The starting design is a 67-residue minibinder that lays two helices and their connecting loop against its target, a winged helix-turn-helix transcriptional regulator from Desulfovibrionaceae. All structures here are predicted, and every verdict on binding is computed from them rather than measured.

Target sequence: MTTVCPGERLHDLFREVFALRDLLALGMDAVHERSGLRTPQVRVADLLGRLDSATVPDMAAALGLSRQCVQIVCNELRDMGLAAFVDNPRHKRSKRMVLTDVGRDRLAAVRKNEAAIITGLLPDCDGAAVGDALALLRSIRVALRALSEKDPGEGGPFPLSLLRHRPAGKTPHGHPSHTDANSS

Starting design: SDEDFEEWLEDYLQRALKNIQKNVKAIPDPEDRADVHEIAVEMLAQIGKEIRREYEEAREDDDDDDD

Predicted complex (target, then binder):
Amino acid sequence: MTTVCPGERLHDLFREVFALRDLLALGMDAVHERSGLRTPQVRVADLLGRLDSATVPDMAAALGLSRQCVQIVCNELRDMGLAAFVDNPRHKRSKRMVLTDVGRDRLAAVRKNEAAIITGLLPDCDGAAVGDALALLRSIRVALRALSEKDPGEGGPFPLSLLRHRPAGKTPHGHPSHTDANSS
Amino acid sequence: SDEDFEEWLEDYLQRALKNIQKNVKAIPDPEDRADVHEIAVEMLAQIGKEIRREYEEAREDDDDDDD
């Protein structure tokens, strides 16, 4: 029985999202690591699965990561045979990355392992309520992405730098030490 | 009541563990099955601790209001 302003409810919603991210992070990071992947590799692969192809600058913007960080992750995925660069006929300087068939299969296995945990932990979730929440969160993400693509000098409610939240987790790039786990 | 909470929590933990075991059986790779099971059980234990903590905090707030 809470009588708060709509803005305070939005702030509470975001705080819950971050708390859920923290609660799930160690388990999901463990799933990724057991699969021979670093979480940034899974994040890039997942984005490629949703977009079919993307350039490094586009992925960096979407993930809130530096171009250098994303390039390193893309090179790792390529060296593992999970992704490949293809020519970009619209812009010869800016190659696009795609998942290979092996990469798609690996991502599907990781997602199945993640889902096994999540659905197992939540036997009582109401599917309609989950669908409504998902639609709401997606609409917020689309709106925030659109806001970050506008001129920052137009007086938007948030500085663009605040929209690029880096996870507080464990994550320096350690590219060379992680390729040993891949078998091809 | 405390007895109703304990019955609910035990029922949830048992149902979640059953779901985890069922989902793990559908994973093709035996090493993945073991790893996912271990990770899921550890997460379930942590969730149970958080649920209990929140219940106890809600009771303490009510006791403080009653003075």
């Amino acid at each position: 029985m809470t009588t708060v302003c709509p803005g305070e409810r939005l702030h509470d919603l975001f705080r819950e999202v971050f708390a859920l991210r923290d609660l799930l992070a160690l388990g999901m990071d463990a799933v990724h690591e057991r699969s021979g992947l670093r979480t940034p590799q899974v994040r890039v692969a997942d984005l490629l699965g949703r977009l079919d192809s993307a350039t490094v600058p586009d992925m960096a913007a979407a993930l809130g990561l530096s171009r250098q960080c994303v390039q390193i992750v893309c090179n790792e995925l390529r060296d593992m045979g999970l992704a490949a660069f293809v020519d970009n006929p619209r812009h010869k300087r800016s190659k696009r990355m795609v998942l290979t068939d092996v990469g798609r299969d690996r991502l599907a296995a990781v997602r199945k392992n993640e889902a096994a945990i999540i659905t197992g932990l939540l036997p009582d979730c109401d599917g309609a309520a989950v669908g409504d929440a998902l639609a709401l969160l997606r609409s917020i993400r689309v709106a925030l992405r659109a806001l970050s693509e506008k001129d920052p000098g137009e007086g938007g409610p948030f500085p663009l730098s605040l929209l690029r939240h880096r996870p507080a987790g464990k994550t320096p790039h350690g590219h060379p030490s992680h390729t040993d786990a891949n078998s091809s | 009541s405390d007895e109703d909470f304990e019955e609910w929590l035990e029922d949830y933990l048992q149902r979640a563990l059953k779901n985890i075991q069922k989902n793990v059986k559908a994973i093709p790779d035996p090493e993945d099955r073991a790893d996912v099971h271990e990770i899921a059980v550890e997460m379930l234990a942590q969730i149970g601790k958080e649920i209990r903590r929140e219940y106890e905090e809600a009771r303490e707030d009510d006791d403080d209001d009653d003075d």

The binder's first helix runs along the target from Ala116 to Asp124, where a target helix gives way to a loop. The binder's own loop sits by target Lys112 and Ala116. Its second helix covers a largely nonpolar patch that includes target Gly27, Ala30, Val31, Ile117 and Leu121, with target Arg34 and Asn113 offering polar partners. Each trial makes a change to the reference, meaning the best design so far, and is compared with it.

Q: Does the Gln21Lys variant retain, exceed or fall short of the reference's predicted binding?

A: It retains it, and the reference stays as it is. Position 21 is on the binder's first helix, and neither glutamine nor lysine makes lasting contact with the target from there. The added positive charge seems to have nothing to act on.

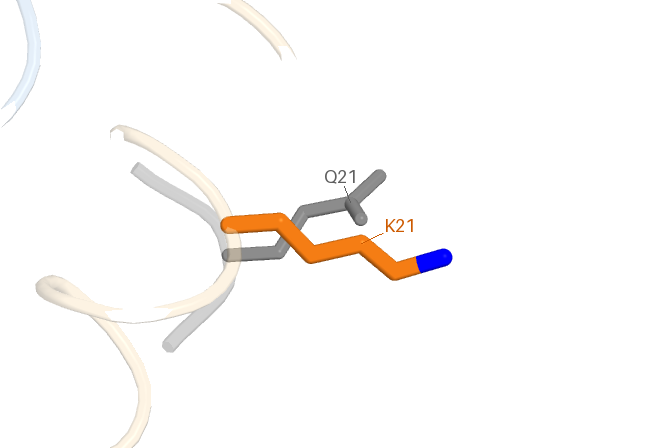
Gln21Lys, with the old side chain in gray and the new one in orange; target residues, blue in close-ups, are too distant to be drawn here. In every panel, a dashed line is a polar contact in that particular model; some don't hold up in repeat predictions, and the text doesn't count them.

Q: Is Ile27Phe expected to damage binding to the target?

A: It is; predicted binding suffers badly, and the change is dropped. Ile27, in the binder's loop, rests against target Ala116. With phenylalanine, the binder cannot be placed reliably on the target. A rigid aromatic ring may be too bulky for the space beside this target helix.

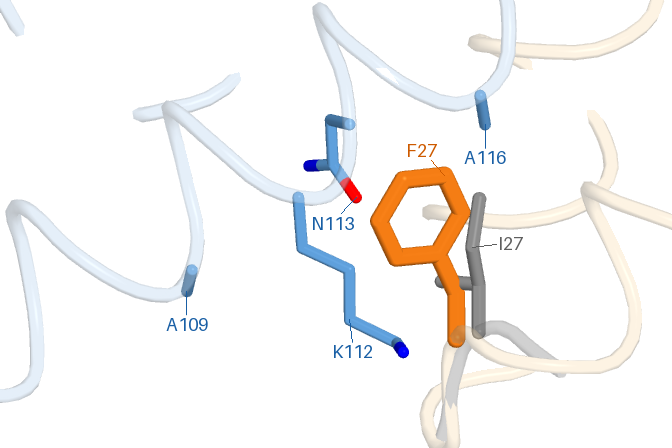
Ile27Phe laid onto the earlier design's pose, beside target Ala109, Lys112, Asn113 and Ala116.

Q: Does Tyr12Trp push the binder's modelled affinity up or down?

A: Down, so tyrosine stays. On the binder's first helix, Tyr12 forms a hydrogen bond to the backbone of target Leu121 and lies against target Pro123. Tryptophan only grazes Leu121. It lacks tyrosine's hydroxyl, and its larger ring apparently cannot reproduce either the bond or the fit against proline.

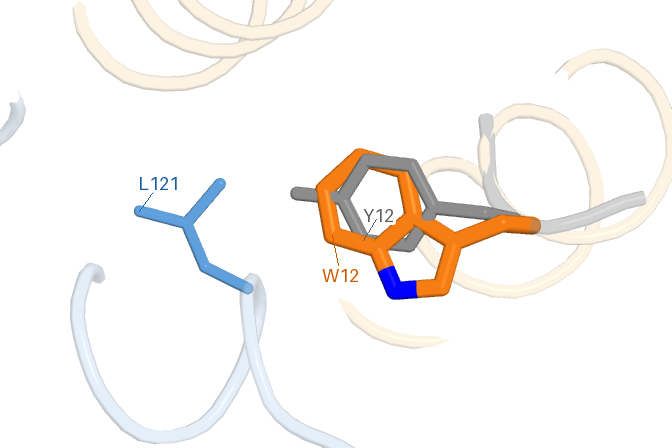
Tyr12Trp near target Leu121, with the old binder laid onto the new pose.

Q: Is the Ile39Gln variant worth pursuing for binding?

A: No, it is predicted to bind far worse. Ile39, on the binder's second helix, nestles among target Gly27, Ala30, Val31 and Ile117. Glutamine keeps Ala30 and Val31, even hydrogen bonding to the Val31 backbone, but lets go of the others. Binder Asp32 also loses its hydrogen bond to target Asn113, and binder Met43 its contact with target Leu24. The new bond seems poor compensation for putting a polar amide on a nonpolar patch.

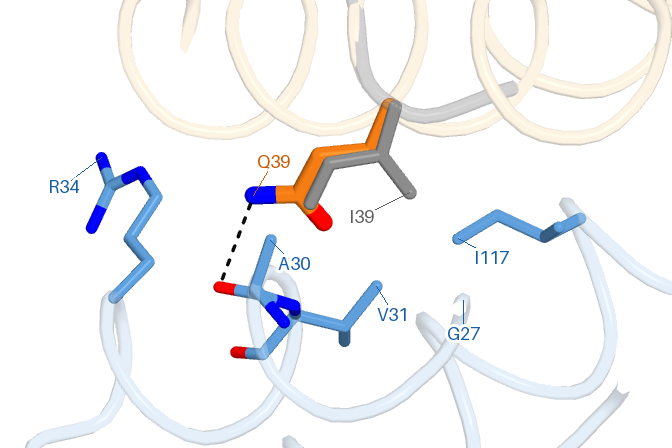
Ile39Gln with target Gly27, Ala30, Val31, Arg34 and Ile117.

Q: Does the computed binding of Val36Glu match, exceed or fall short of that of the reference?

A: It falls far short, and valine is kept. Val36, on the binder's second helix, sits against target Asn113 and Ile117, whereas the glutamate variant has no dependable bound arrangement. The likely cost is stripping water from a longer, charged side chain next to the target's isoleucine.

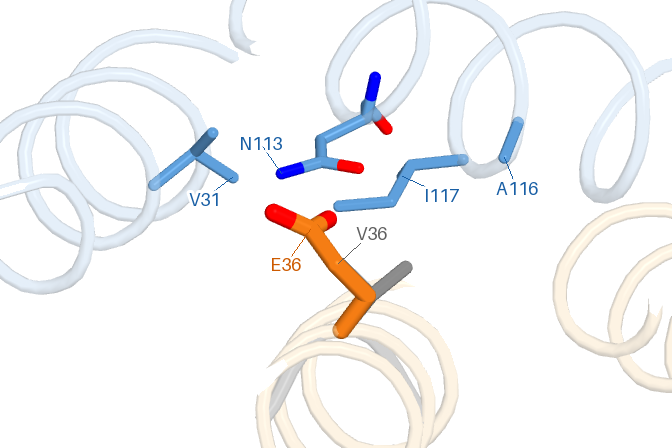
Val36Glu laid onto the earlier design's pose, among target Val31, Asn113, Ala116 and Ile117.

Q: Does Ile39Glu harm predicted binding to the target?

A: It does, severely, and the reference stands. Binder Ile39 bridges target Gly27, Ala30, Val31 and Ile117, but with glutamate the position of the whole binder becomes uncertain. None of those residues can balance a negative charge. As with glutamine, the loss of a hydrophobic side chain is a plausible cause.

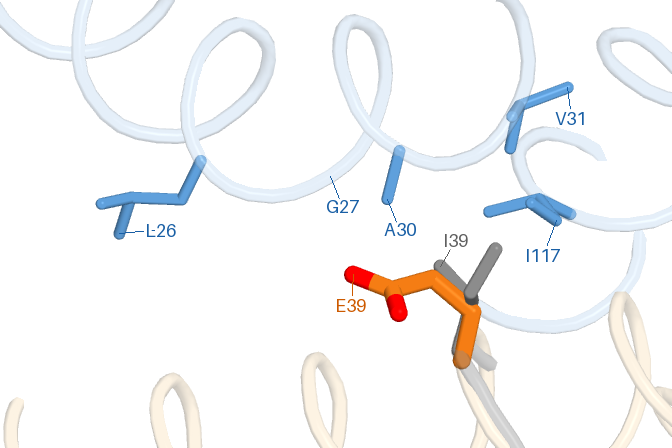
Ile39Glu with target Leu26, Gly27, Ala30, Val31 and Ile117.

Q: Which way does Leu44Lys move the expected affinity, up or down?

A: Neither direction, it seems, and the change is not carried forward. Leu44, on the binder's second helix, touches target Leu121, and so does lysine, although binder Met43 loses its contact with target Ile117. Lysine's long hydrocarbon stem may stand in for leucine while its charged tip stays in water.

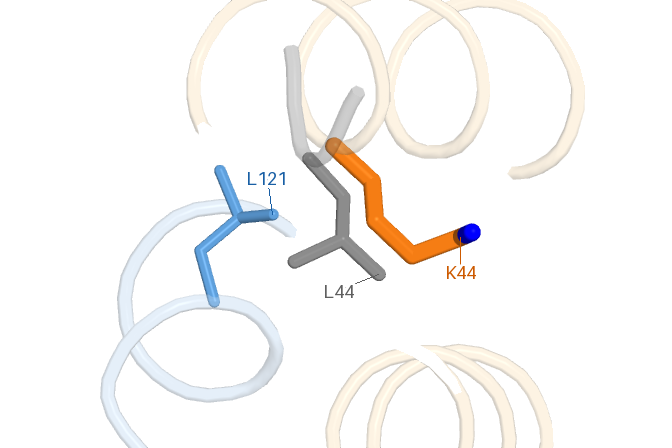
Leu44Lys beside target Leu121.

Q: For binding, is Ile20Leu worth taking further?

A: No, its modelled binding is worse. Ile20, on the binder's first helix, lies over target Gly120, and leucine does the same, so the contacts alone do not explain the loss. Glycine has no side chain, and isoleucine's branching may simply fit that exposed stretch of backbone more closely.

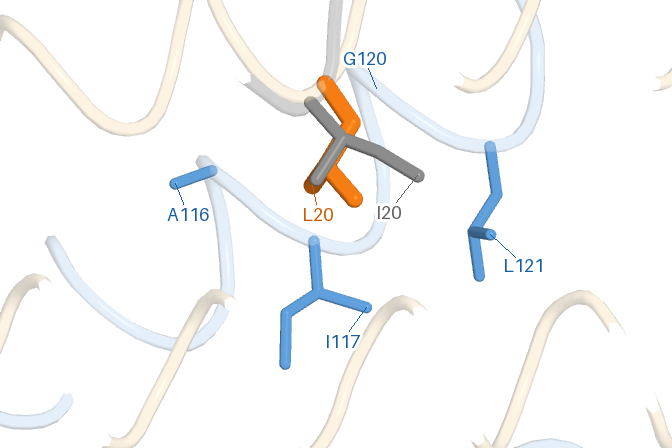
Ile20Leu with target Ala116, Ile117, Gly120 and Leu121.

Q: Is Ala16Gly predicted to retain, exceed or fall short of the reference's binding?

A: It falls short by a wide margin, so alanine remains. Ala16, on the binder's first helix, tucks its methyl group against target Leu121 and Pro123. Without it, no trustworthy placement of the binder emerges. Glycine both removes that packing and tends to loosen helices, and either effect could contribute.

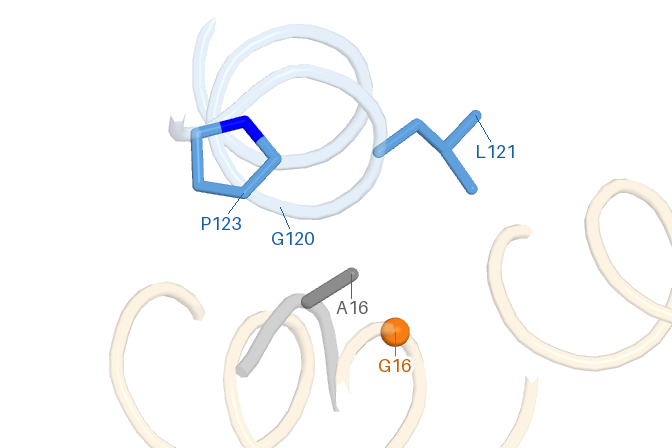
Ala16Gly with target Gly120, Leu121 and Pro123.

Q: Does Ile27Leu damage binding to the target?

A: It doesn't; predicted binding improves, and this variant becomes the reference. Where isoleucine in the binder's loop meets only target Ala116, leucine also reaches target Lys112 and Asn113. Leucine is the same size but branches farther from the backbone, which probably lets it spread along the target helix without the bulk of phenylalanine.

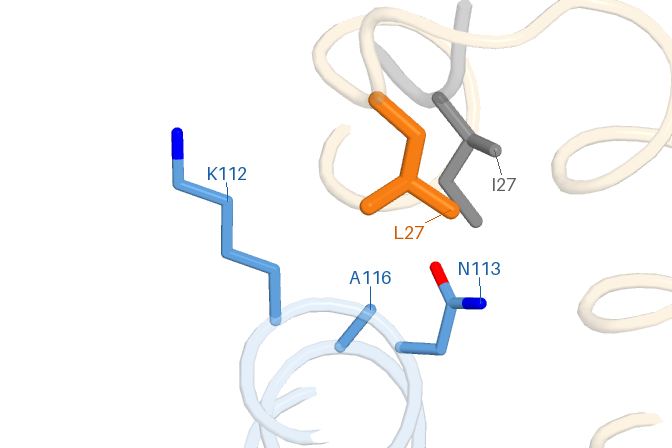
Ile27Leu with target Lys112, Asn113 and Ala116.

Q: Does Asn23Gln push the computed affinity up or down?

A: Up, and the new reference carries both Ile27Leu and Asn23Gln. Asn23, on the binder's first helix, touches target Ala116 and forms hydrogen bonds to its backbone and to target Thr119. Glutamine gives up those bonds and lies against both residues, while binder Asn19 gains a hydrogen bond to the Thr119 backbone. The longer side chain may pack better and let its neighbor settle, together outweighing the lost bonds.

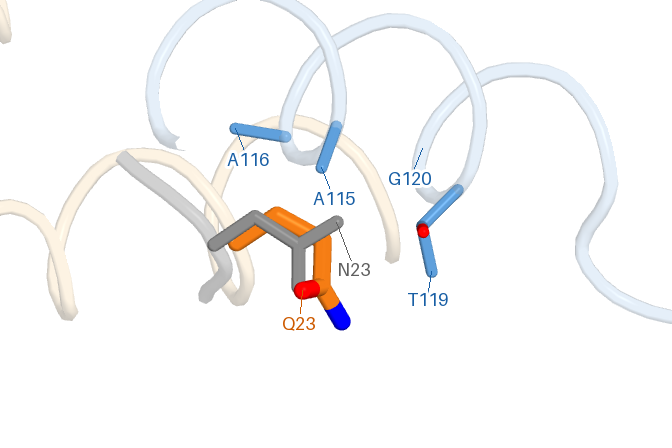
Asn23Gln with target Ala115, Ala116, Thr119 and Gly120.

Q: Is the Ala40Leu variant one to pursue for binding?

A: No, it is expected to bind much worse. Ala40, on the binder's second helix, sits against target Ile117, and the leucine variant finds no convincing position on the target. The helices probably approach too closely here for a large side chain, even a suitably nonpolar one.

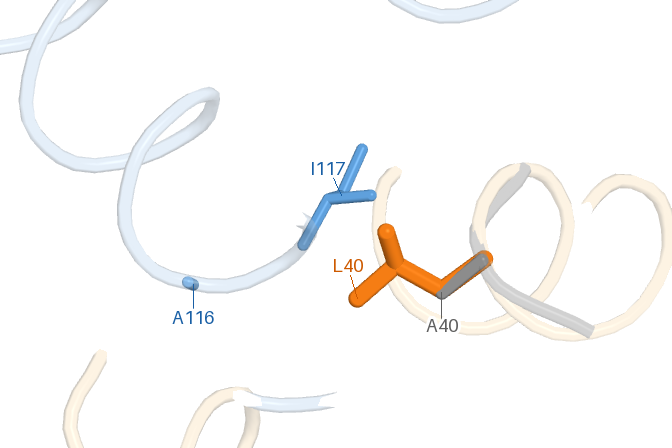
Ala40Leu laid onto the earlier design's pose, beside target Ala116 and Ile117.

Q: Does Glu57Ala keep, exceed or fall short of the reference's modelled binding?

A: It keeps it at about the same level, and the change is not adopted. Position 57 lies far along the binder's second helix, where neither glutamate nor alanine engages the target consistently. This charge appears to matter little to the interface.

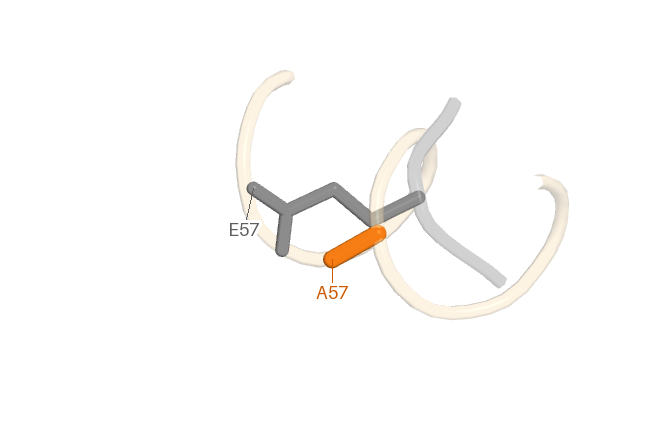
Glu57Ala, with no target residue near enough to be drawn.

Q: Is Ala16Asp predicted to damage binding?

A: It is; computed binding suffers greatly, and the reference holds. Binder Ala16 now rests on target Pro123, and with aspartate the bound arrangement is no longer reliable. Aspartate probably crowds the site, and it brings a negative charge near target Asp124. Taken with the glycine result, this suggests a snug space suited to a methyl group, though alanine's preference for helices may also count.

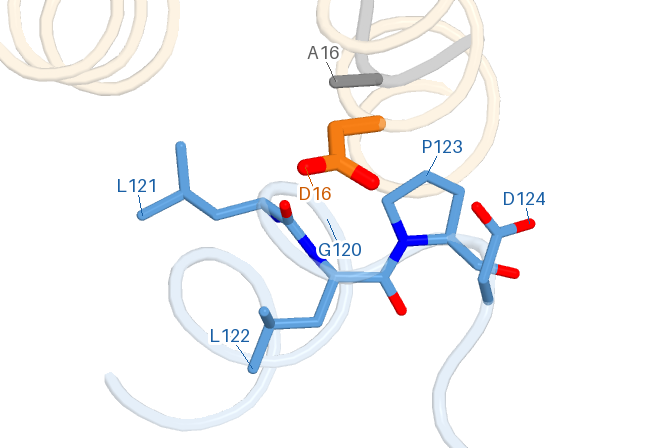
Ala16Asp laid onto the earlier design's pose, with target Gly120, Leu121, Leu122, Pro123 and Asp124.

Q: Does Ile39Arg send the predicted affinity up or down?

A: Sharply down, so isoleucine stays. Arginine at this position of the binder's second helix still touches target Ala30 and Val31, but trades target Gly27 and Ile117 for contact with target Arg34. Binder Met43 also loses target Leu24. Repulsion between the arginines may add to the cost, but neutral, negative and positive replacements all fare badly here, which points to lost hydrophobic packing as the shared cause.

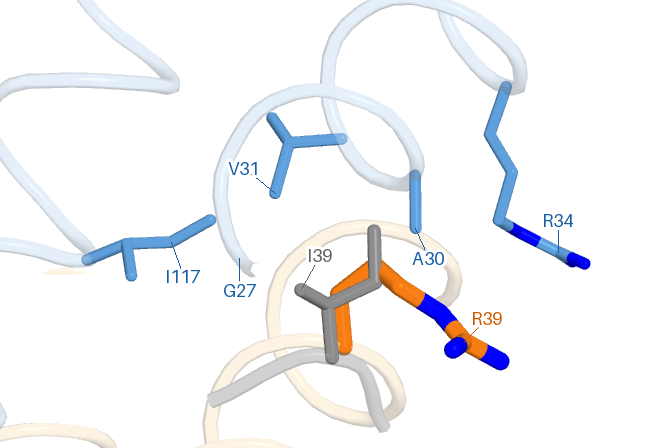
Ile39Arg with target Gly27, Ala30, Val31, Arg34 and Ile117.

The best design overall carries Ile27Leu and Asn23Gln. It is predicted to bind better than the starting design, and its interface is modelled with confidence.

Final design: SDEDFEEWLEDYLQRALKNIQKQVKALPDPEDRADVHEIAVEMLAQIGKEIRREYEEAREDDDDDDD

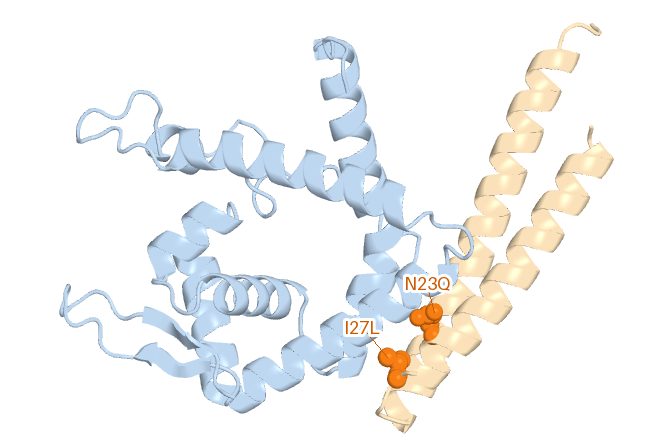
The whole final complex, with the target in pale blue, the binder in pale orange and the changed side chains, Gln23 and Leu27, as orange spheres.

Against this target, the predictions favor a closely fitted nonpolar face on the binder's second helix. Binder Ile39 spans target Gly27, Ala30, Val31 and Ile117, while a compact Val36 and a small Ala40 also meet Ile117. Binder Met43, Leu44 and Ile47 gather around target Leu121, with lysine tolerated at 44. At the edges, binder Asp35 and Glu38 pair with target Arg34, binder Arg15 with target Asp124, and binder Asp32 with target Asn113, though no trial tests these polar contacts directly.

On the binder's first helix and loop, the predictions favor tyrosine at 12 to bond with the target backbone, alanine at 16 against target Pro123, and isoleucine at 20 over target Gly120. Glutamine at 23 and leucine at 27 are preferred along the target helix around Ala116. The changes to avoid in the binder are polar or charged side chains at 39, a negative charge at 16 or 36, glycine at 16, leucine at 20, and added bulk at 12, 27 or 40.